Side-chain swaps in a nanobody designed against RegX3

The target was the sensory transduction protein RegX3 from Oscillospiraceae, in a sequence that may represent just one domain. The site was a largely helical surface near its N-terminus, bordered by loops and a strand.

Target sequence: MALPPREYELLLCLMRNKGQVLRREQLLDKVWGIDFEGGDRAVDGRIKVLRAALGPAGKQIRTVFKVGYKLEEGAHG

Starting nanobody (VHH): DVQLVESGGGLVQPGGSLRLSCAASESIDSIDLSAWYRQGPGEQRELVAVIVDEENTMYADSVKGRFTISRDNAKNMVYLLMSNLRPEDTAVYYCNRNLRPPWGQGTQVTVSS

Co-folded model of the target and the binder:
């Protein structure tokens, strides 16, 4: 069975762990599988696409420097 | 193809409430992502709310605390309860499955005194 699009899987993973930092390695393992060699660039590229697809709500996907990503509902700006 | 039909829009005064409904022609799986988007005059369509599973939700910052997305998979229905409406909420509202086309006709919400 083919996996769903990676952006969908990333969003599901982030929403199910809302408020918690997911390391890039965790995201790679969950979405890409253990055989993938693309590293940080692959996750970062898919996060960029996901943020774009979400529009302004994409800001809720936060980069945690040197660690990974989390979904965090922001304060009013 | 799945058909999505939005309803429940209308004219309402600032501070008022509306509940939007979205009927789907095919079952909603628990893993399906359901969403509401809106498009105001001269604006791009923007995401308003997302629900996956029955408890995992995400809201645009501009509506957080005022809007509630919910769904009833047994009835193939998705809802958007809108409270404390403001003129800037005026838009055509669209429901969506899995963040991709097709788009329906939408339902107009107009918030005006």
């Amino acid at each position: 069975m083919a996996l769903p699009p990676r952006e969908y899987e990333l969003l599901l993973c982030l929403m199910r762990n809302k408020g918690q930092v997911l390391r890039r390695e965790q995201l790679l393992d969950k979405v890409w599988g253990i055989d993938f060699e693309g590293g940080d660039r692959a996750v970062d590229g898919r996060i960029k696409v996901l943020r774009a697809a979400l529009g302004p709500a994409g800001k809720q996907i936060r980069t945690v420097f040197k660690v990974g990503y989390k979904l965090e509902e922001g304060a009013h700006g | 193809d799945v058909q999505l039909v939005e309803s429940g829009g209308g004219l309402v005064q600032p501070g008022g409430s509306l509940r939007l409904s979205c009927a789907a022609s095919e079952s909603i799986d628990s893993i399906d992502l359901s969403a509401w988007y809106r498009q105001g005059p001269g604006e791009q369509r923007e995401l308003v709310a997302v629900i996956v599973d029955e408890e995992n939700t995400m809201y645009a910052d501009s509506v957080k605390g005022r809007f509630t997305i919910s769904r009833d998979n047994a009835k193939n229905m998705v809802y958007l309860l809108m409270s404390n409406l403001r003129p800037e909420d005026t838009a055509v509202y669209y429901c969506n499955r899995n963040l991709r086309p097709p788009w329906g006709q939408g339902t107009q919400v107009t918030v005006s005194s």

Residues are numbered sequentially along each chain, not by an antibody scheme. Those belonging to RegX3 are labelled "target", and all others are the binder's. No binding was measured: every structure and outcome here was computed. Each variant was built on, and compared with, the current lead, which at first was the starting design.

1. N56F+T57K changed CDR2, where N56 lay against target M15 and R16, and the backbone of T57 hydrogen-bonded to target K18. Put simply, the pair was predicted to make the binder stick far less tightly. No reliable complex emerged. A bulky ring may have crowded the site, or the lysine may have been repelled by the target's basic residues.

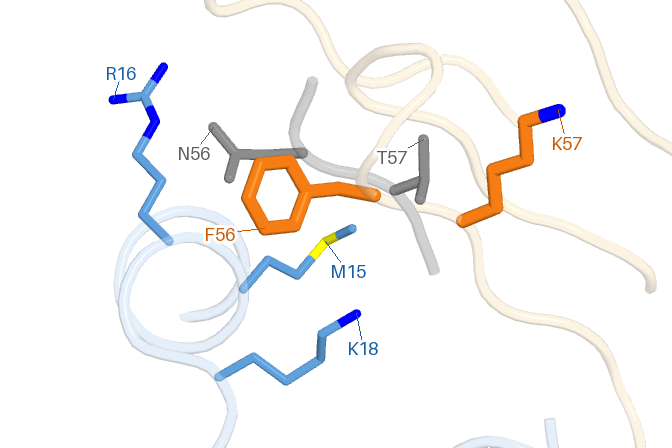
N56F+T57K near target M15, R16 and K18, with old side chains gray, new ones orange and target residues blue. Dashes in these pictures mark polar contacts in a single prediction; a bond that most other predictions lack is treated as absent in the text.

2. L33P+T57L replaced the CDR1 leucine resting on target Y8 and L11, along with the threonine bonded to target K18. For this variant, the modelled interface bound far worse. Its placement was too uncertain to assign contacts. Proline restricts the backbone and could have distorted CDR1, though T57L may also have contributed.

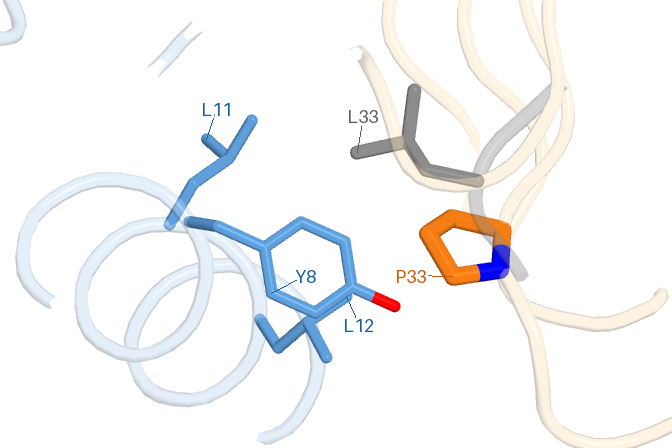
L33P beside target Y8, L11 and L12.

3. D32N+T57S altered a CDR1 aspartate that grazed target Y8 and, again, the threonine at target K18. The swaps left predicted binding potency about equal to the current lead's, and were not kept. N32 brushed target Y8, L12 and R16, while V52 gained contact with target R16. S57 preserved the backbone bond, which evidently did not need threonine's methyl group.

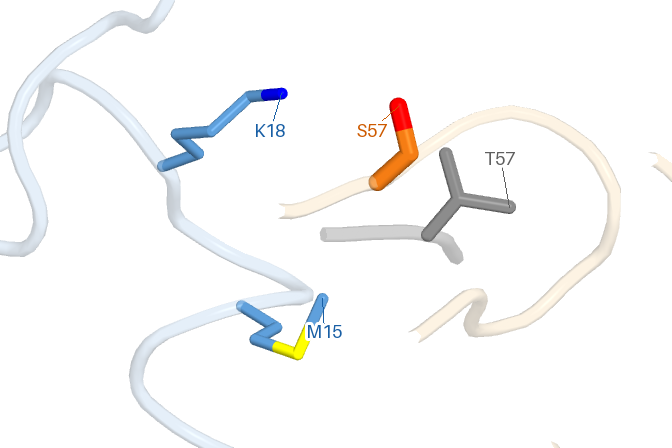
T57S beside target M15 and K18.

4. L33I+V52A reshaped the leucine at target Y8 and L11 and trimmed a CDR2 valine lying against target L12 and M15. These swaps were expected to make the binder stick less tightly. I33 added target L12 to its contacts, but A52 only skimmed target L12 and M15. Thinner coverage of this nonpolar patch was one possible cause, and isoleucine's branching near the backbone another.

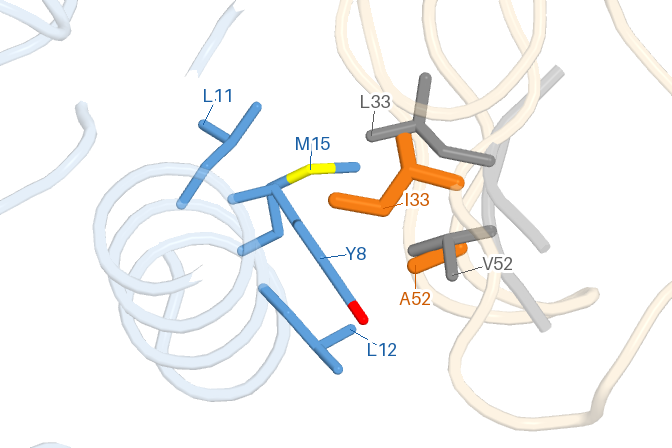
L33I+V52A with target Y8, L11, L12 and M15.

5. L33S put a small polar residue in place of the leucine touching target Y8 and L11. The interface was predicted to bind better, and this variant became the current lead. S33 gave up target L11 but hydrogen-bonded to target Y8 through both backbone and side chain. V52 reached target R16, and L99 in CDR3 settled against target Y8. Engaging the tyrosine's polar side probably repaid the lost nonpolar contact.

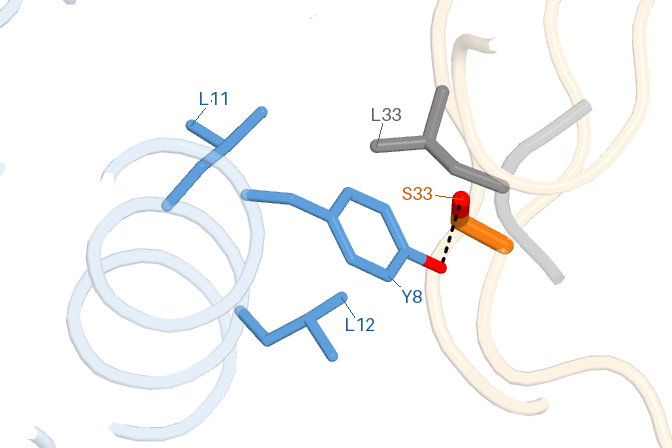
L33S with target Y8, L11 and L12.

6. P101I replaced a CDR3 proline in faint contact with target A2. In the model, it left the binder about as potent as the current lead, and it was not retained. I101 lay against target M1 and A2, and framework K64 met target E73. Extra contact at the chain's end, which is often mobile, apparently counted for little.

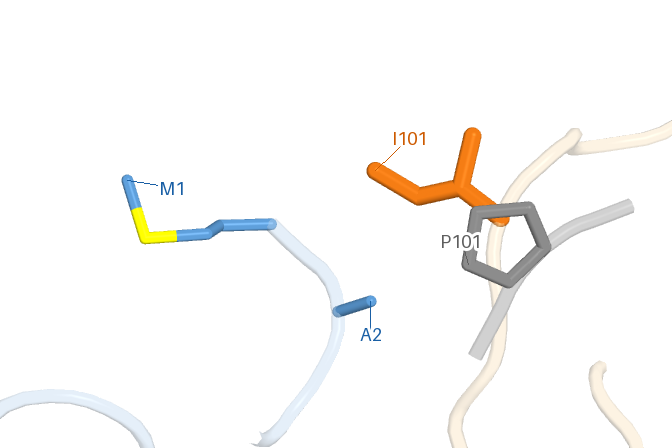
P101I beside target M1 and A2.

7. M58I changed a CDR2 methionine nestled among target M15, L54, Q60 and L71. This single swap was predicted to make the binder stick far less tightly. I58 kept only target M15 and L71. Elsewhere, D32 lost its contact with target L12 and its salt bridge to target R16, and L99 lost its side-chain contact with target L3. The shorter, branched residue probably could not match methionine's reach, unsettling the wider interface.

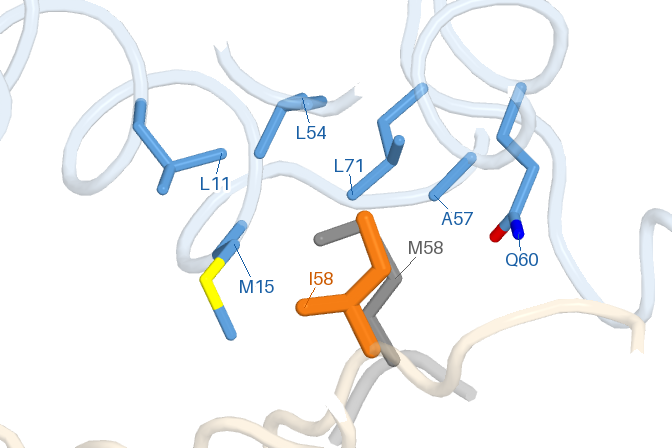
M58I among target L11, M15, L54, A57, Q60 and L71.

8. V50T+D53G altered two CDR2 residues, a valine against target M15 and an aspartate salt-bridged to target R16. The computed interface bound far worse. The model gave no dependable arrangement of the two proteins. Placing a hydroxyl against methionine and deleting a charge pair were both plausible costs.

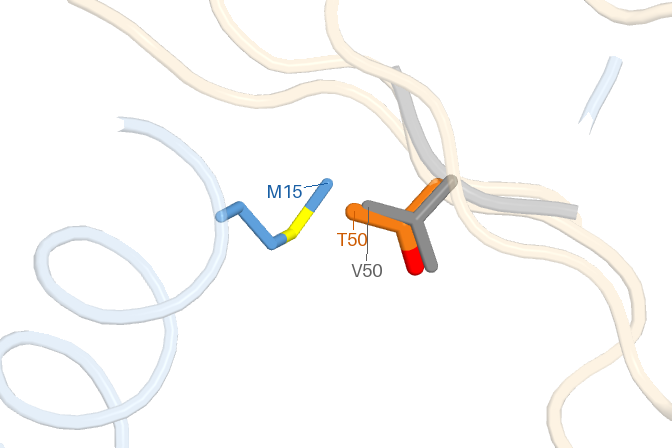
V50T beside target M15.

9. E54N+L99F changed a CDR2 glutamate with no lasting target contact and a leucine that touched target L3 and Y8, with a backbone-to-backbone hydrogen bond to the former. The pair rendered the binder more potent in prediction, and it became the current lead. F99 kept those interactions and extended to target L11, while N54 stayed unengaged and M58 slipped off target L54. The larger ring likely filled the nonpolar patch better, although removing the glutamate's charge could also have helped.

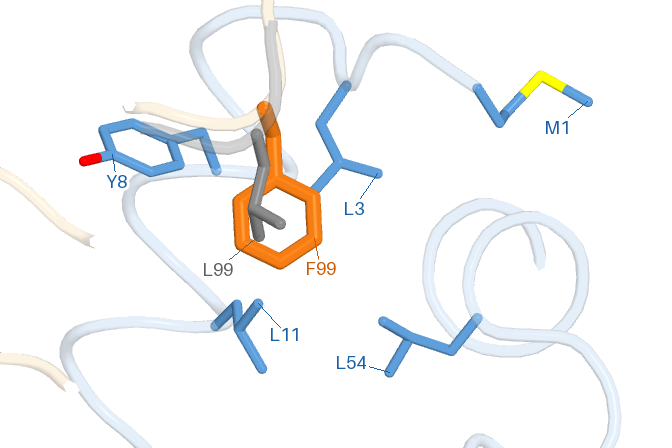
L99F among target M1, L3, Y8, L11 and L54.

10. D32E+D53L+F99T changed the aspartate grazing target Y8, the aspartate paired with target R16, and the ring against target L3, Y8 and L11. Together they were predicted to make the binder stick far less tightly. The complex could not be modelled with confidence. Losing both a salt bridge and a large nonpolar side chain offered an explanation, but no swap could be singled out.

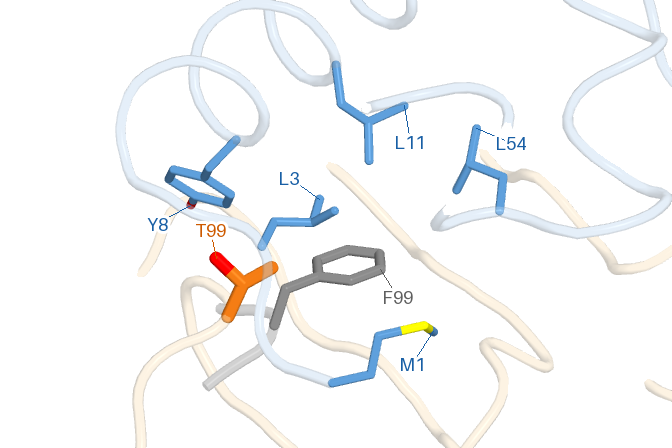
F99T among target M1, L3, Y8, L11 and L54.

11. D53Y+P101L replaced the salt-bridge partner of target R16 and the proline skimming target A2. For this variant, the interface was expected to bind far worse. Y53 leaned on target R16, and L101 still hardly reached target A2. N54 and N56 gained hydrogen bonds to the target backbone at R16 and M15, respectively. These apparently could not make up for the missing charge pair, though P101L was not tested alone.

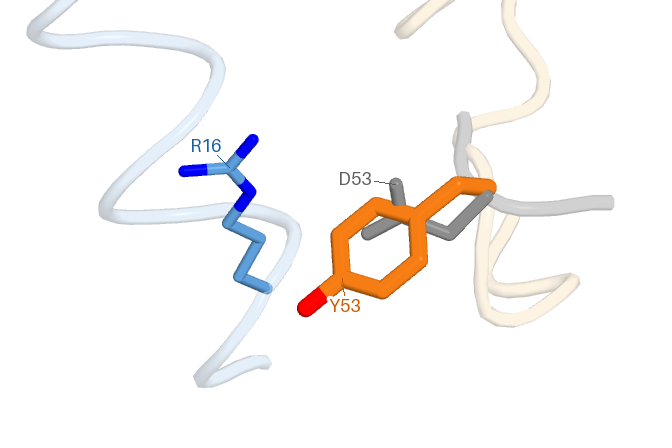
D53Y beside target R16.

12. N56M+M58Q exchanged an asparagine now only brushing target M15 and R16, and the methionine among target M15, A57, Q60 and L71. The swaps rendered the binder far less potent in prediction. No trustworthy binding geometry was found. Glutamine has roughly methionine's length, but its polar amide may have suited the mostly nonpolar hollow poorly. The share due to N56M remained unknown.

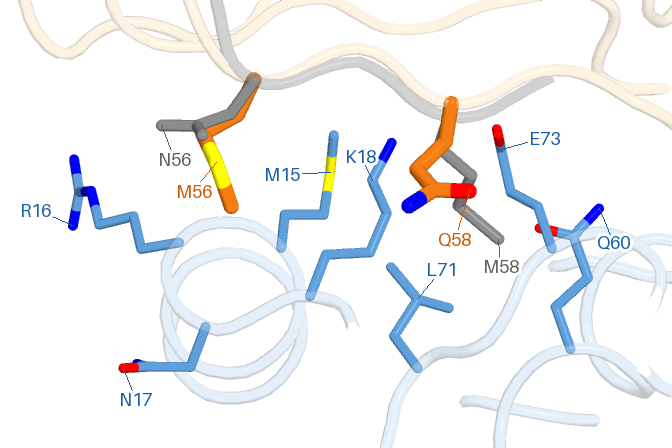
N56M+M58Q laid onto the earlier design's pose, with target M15, R16, N17, K18, Q60, L71 and E73.

13. S33L+V52A+Y59I changed the serine hydrogen-bonded to target Y8, the valine against target L12 and M15, and a CDR2 tyrosine whose backbone bonded to target Q60. The trio was predicted to make the binder stick more tightly, and it became the current lead. L33 now spanned target Y8, L11, L12 and M15, while A52 touched target M15 and I59 kept the backbone bond. Framework L47 met target L54, and N54 and N56 bonded to the target backbone at R16 and M15. Alanine may have made room for leucine, so the earlier advantage of serine seemed to depend on its neighbors.

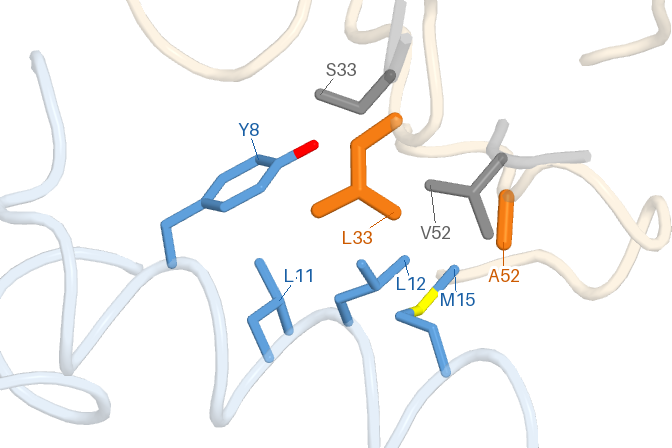
S33L+V52A with target Y8, L11, L12 and M15.

14. D32E+I59Y+N98Y involved three residues. D32 touched target L12 and formed a salt bridge with target R16, I59 held the backbone bond to target Q60, and N98 in CDR3 hydrogen-bonded to target Y8. The modelled interface bound better, making this the current lead. E32 kept the aspartate's interactions and added a hydrogen bond to target Y8, despite nearing the negative target E9. Y98 rested against target Y8, and Y59 preserved the backbone bond. R100 gained target A2, while framework Y37 and W103 let go of target M1. Glutamate's reach and the added ring at 98 may both have improved the hold on target Y8.

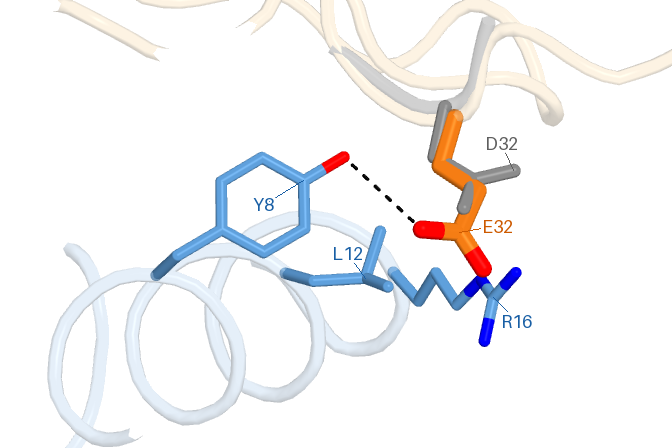
D32E with target Y8, L12 and R16.

15. F99R replaced the ring that covered target L3, Y8 and L11 and whose backbone bonded to target L3. It rendered the binder less potent in prediction than the current lead. R99 lost all of these interactions and merely grazed target P5, and R100 left target A2. New contacts of E32 with target Y8 and Y98 with target L11 did not compensate, nor did a salt bridge from D61 to target K59. The nonpolar patch probably could not accommodate a charge.

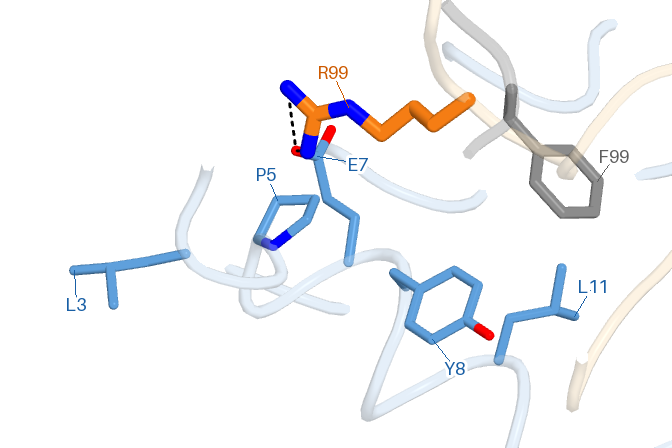
F99R with target L3, P5, E7, Y8 and L11.

16. D53R+Y98F+F99Y changed the partner of target R16, the tyrosine against target Y8, and the phenylalanine at target L3, Y8 and L11. The computed result was a binder that stuck far less tightly. R53 found no stable partner, plausibly repelled by target R16. F98 took over target L3, Y8 and L11, while Y99 shifted to target A2 and lost its backbone bond. E32 also lost its bond to target Y8, and R100 left target A2. Either the charge reversal or the rearranged CDR3 could have been responsible.

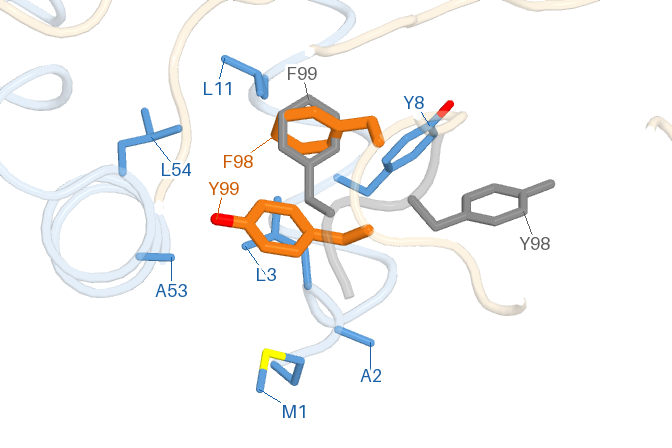
Y98F+F99Y with target M1, A2, L3, Y8, L11, A53 and L54.

17. L33I+T57K+P101E altered the leucine spanning target Y8, L11, L12 and M15, the threonine bonded to target K18, and a proline now clear of the target. The interface was predicted to bind far worse. I33 no longer reached target M15, K57 kept the backbone bond, and E101 remained unengaged. R100 lost target A2, while D61 paired with target K59. These modest shifts did not fully explain so large a drop.

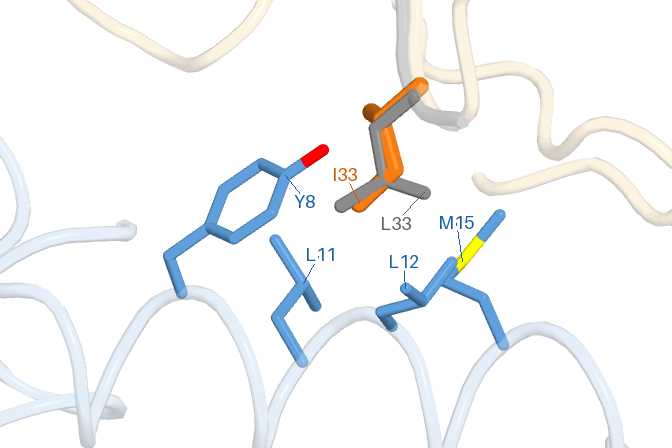
L33I with target Y8, L11, L12 and M15.

18. D29G+E32D changed a CDR1 aspartate without persistent target contact and the glutamate engaging target Y8, L12 and R16. The pair left the binder less potent in prediction than the current lead. G29 stayed away from the target. D32 retained target L12 and the salt bridge to target R16, but lost the hydrogen bond to target Y8. Aspartate was probably too short to serve both polar partners, although glycine might also have loosened the loop.

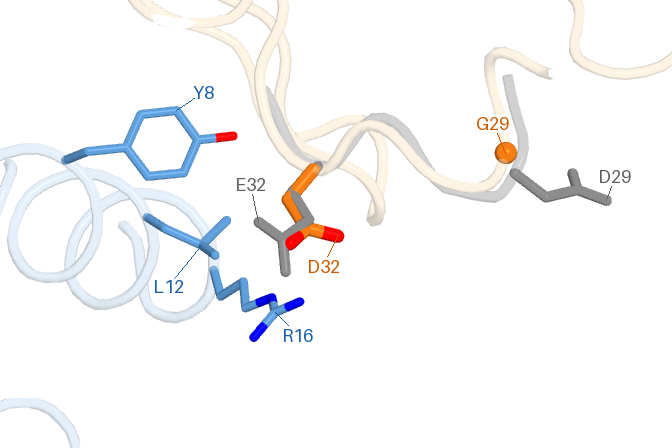
D29G+E32D with target Y8, L12 and R16.

The best design overall was variant 14, which carried D32E+V52A+E54N+N98Y+L99F relative to the start. It had a confidently modelled interface and was predicted to bind far better than the starting nanobody.

Final sequence: DVQLVESGGGLVQPGGSLRLSCAASESIDSIELSAWYRQGPGEQRELVAVIADNENTMYADSVKGRFTISRDNAKNMVYLLMSNLRPEDTAVYYCNRYFRPPWGQGTQVTVSS

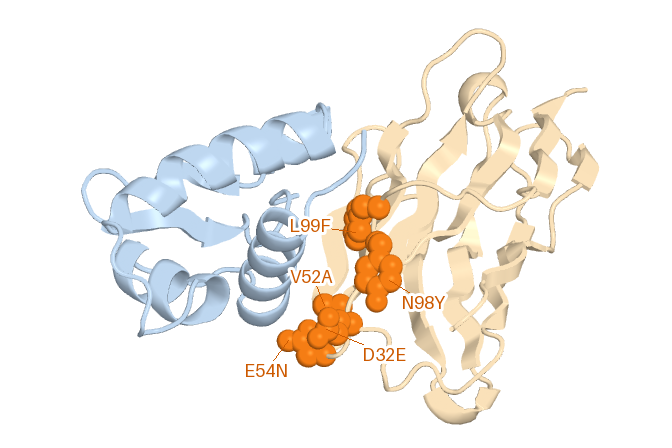
The whole final complex, with the target pale blue, the binder pale orange and side chains that differ from the start shown as orange spheres.

The predictions favored covering the nonpolar surface formed by target L3, Y8, L11, L12 and M15. Phenylalanine at binder position 99, tyrosine at 98 and leucine at 33 did this together, with small A52 and nonpolar V50 beside target M15. Serine at 33 was a useful alternative in an earlier setting with V52. Position 58 favored long, flexible methionine, reaching target M15, L54 and L71.

Around that core, the predictions favored acidic partners for target R16: aspartate at 53, and glutamate at 32, which could also bond to target Y8. N54 and N56 supplied hydrogen bonds to the target backbone. Positions 57 and 59 bonded through their own backbones and accepted some side-chain variation, while extra contact from 101 brought no clear gain.

The clearest things to avoid were isoleucine at 58 and arginine at 99, each tested alone. Every variant that removed D53, replaced N56, put proline or isoleucine at 33, or put lysine or leucine at 57 also had weaker predicted binding, though always alongside other swaps.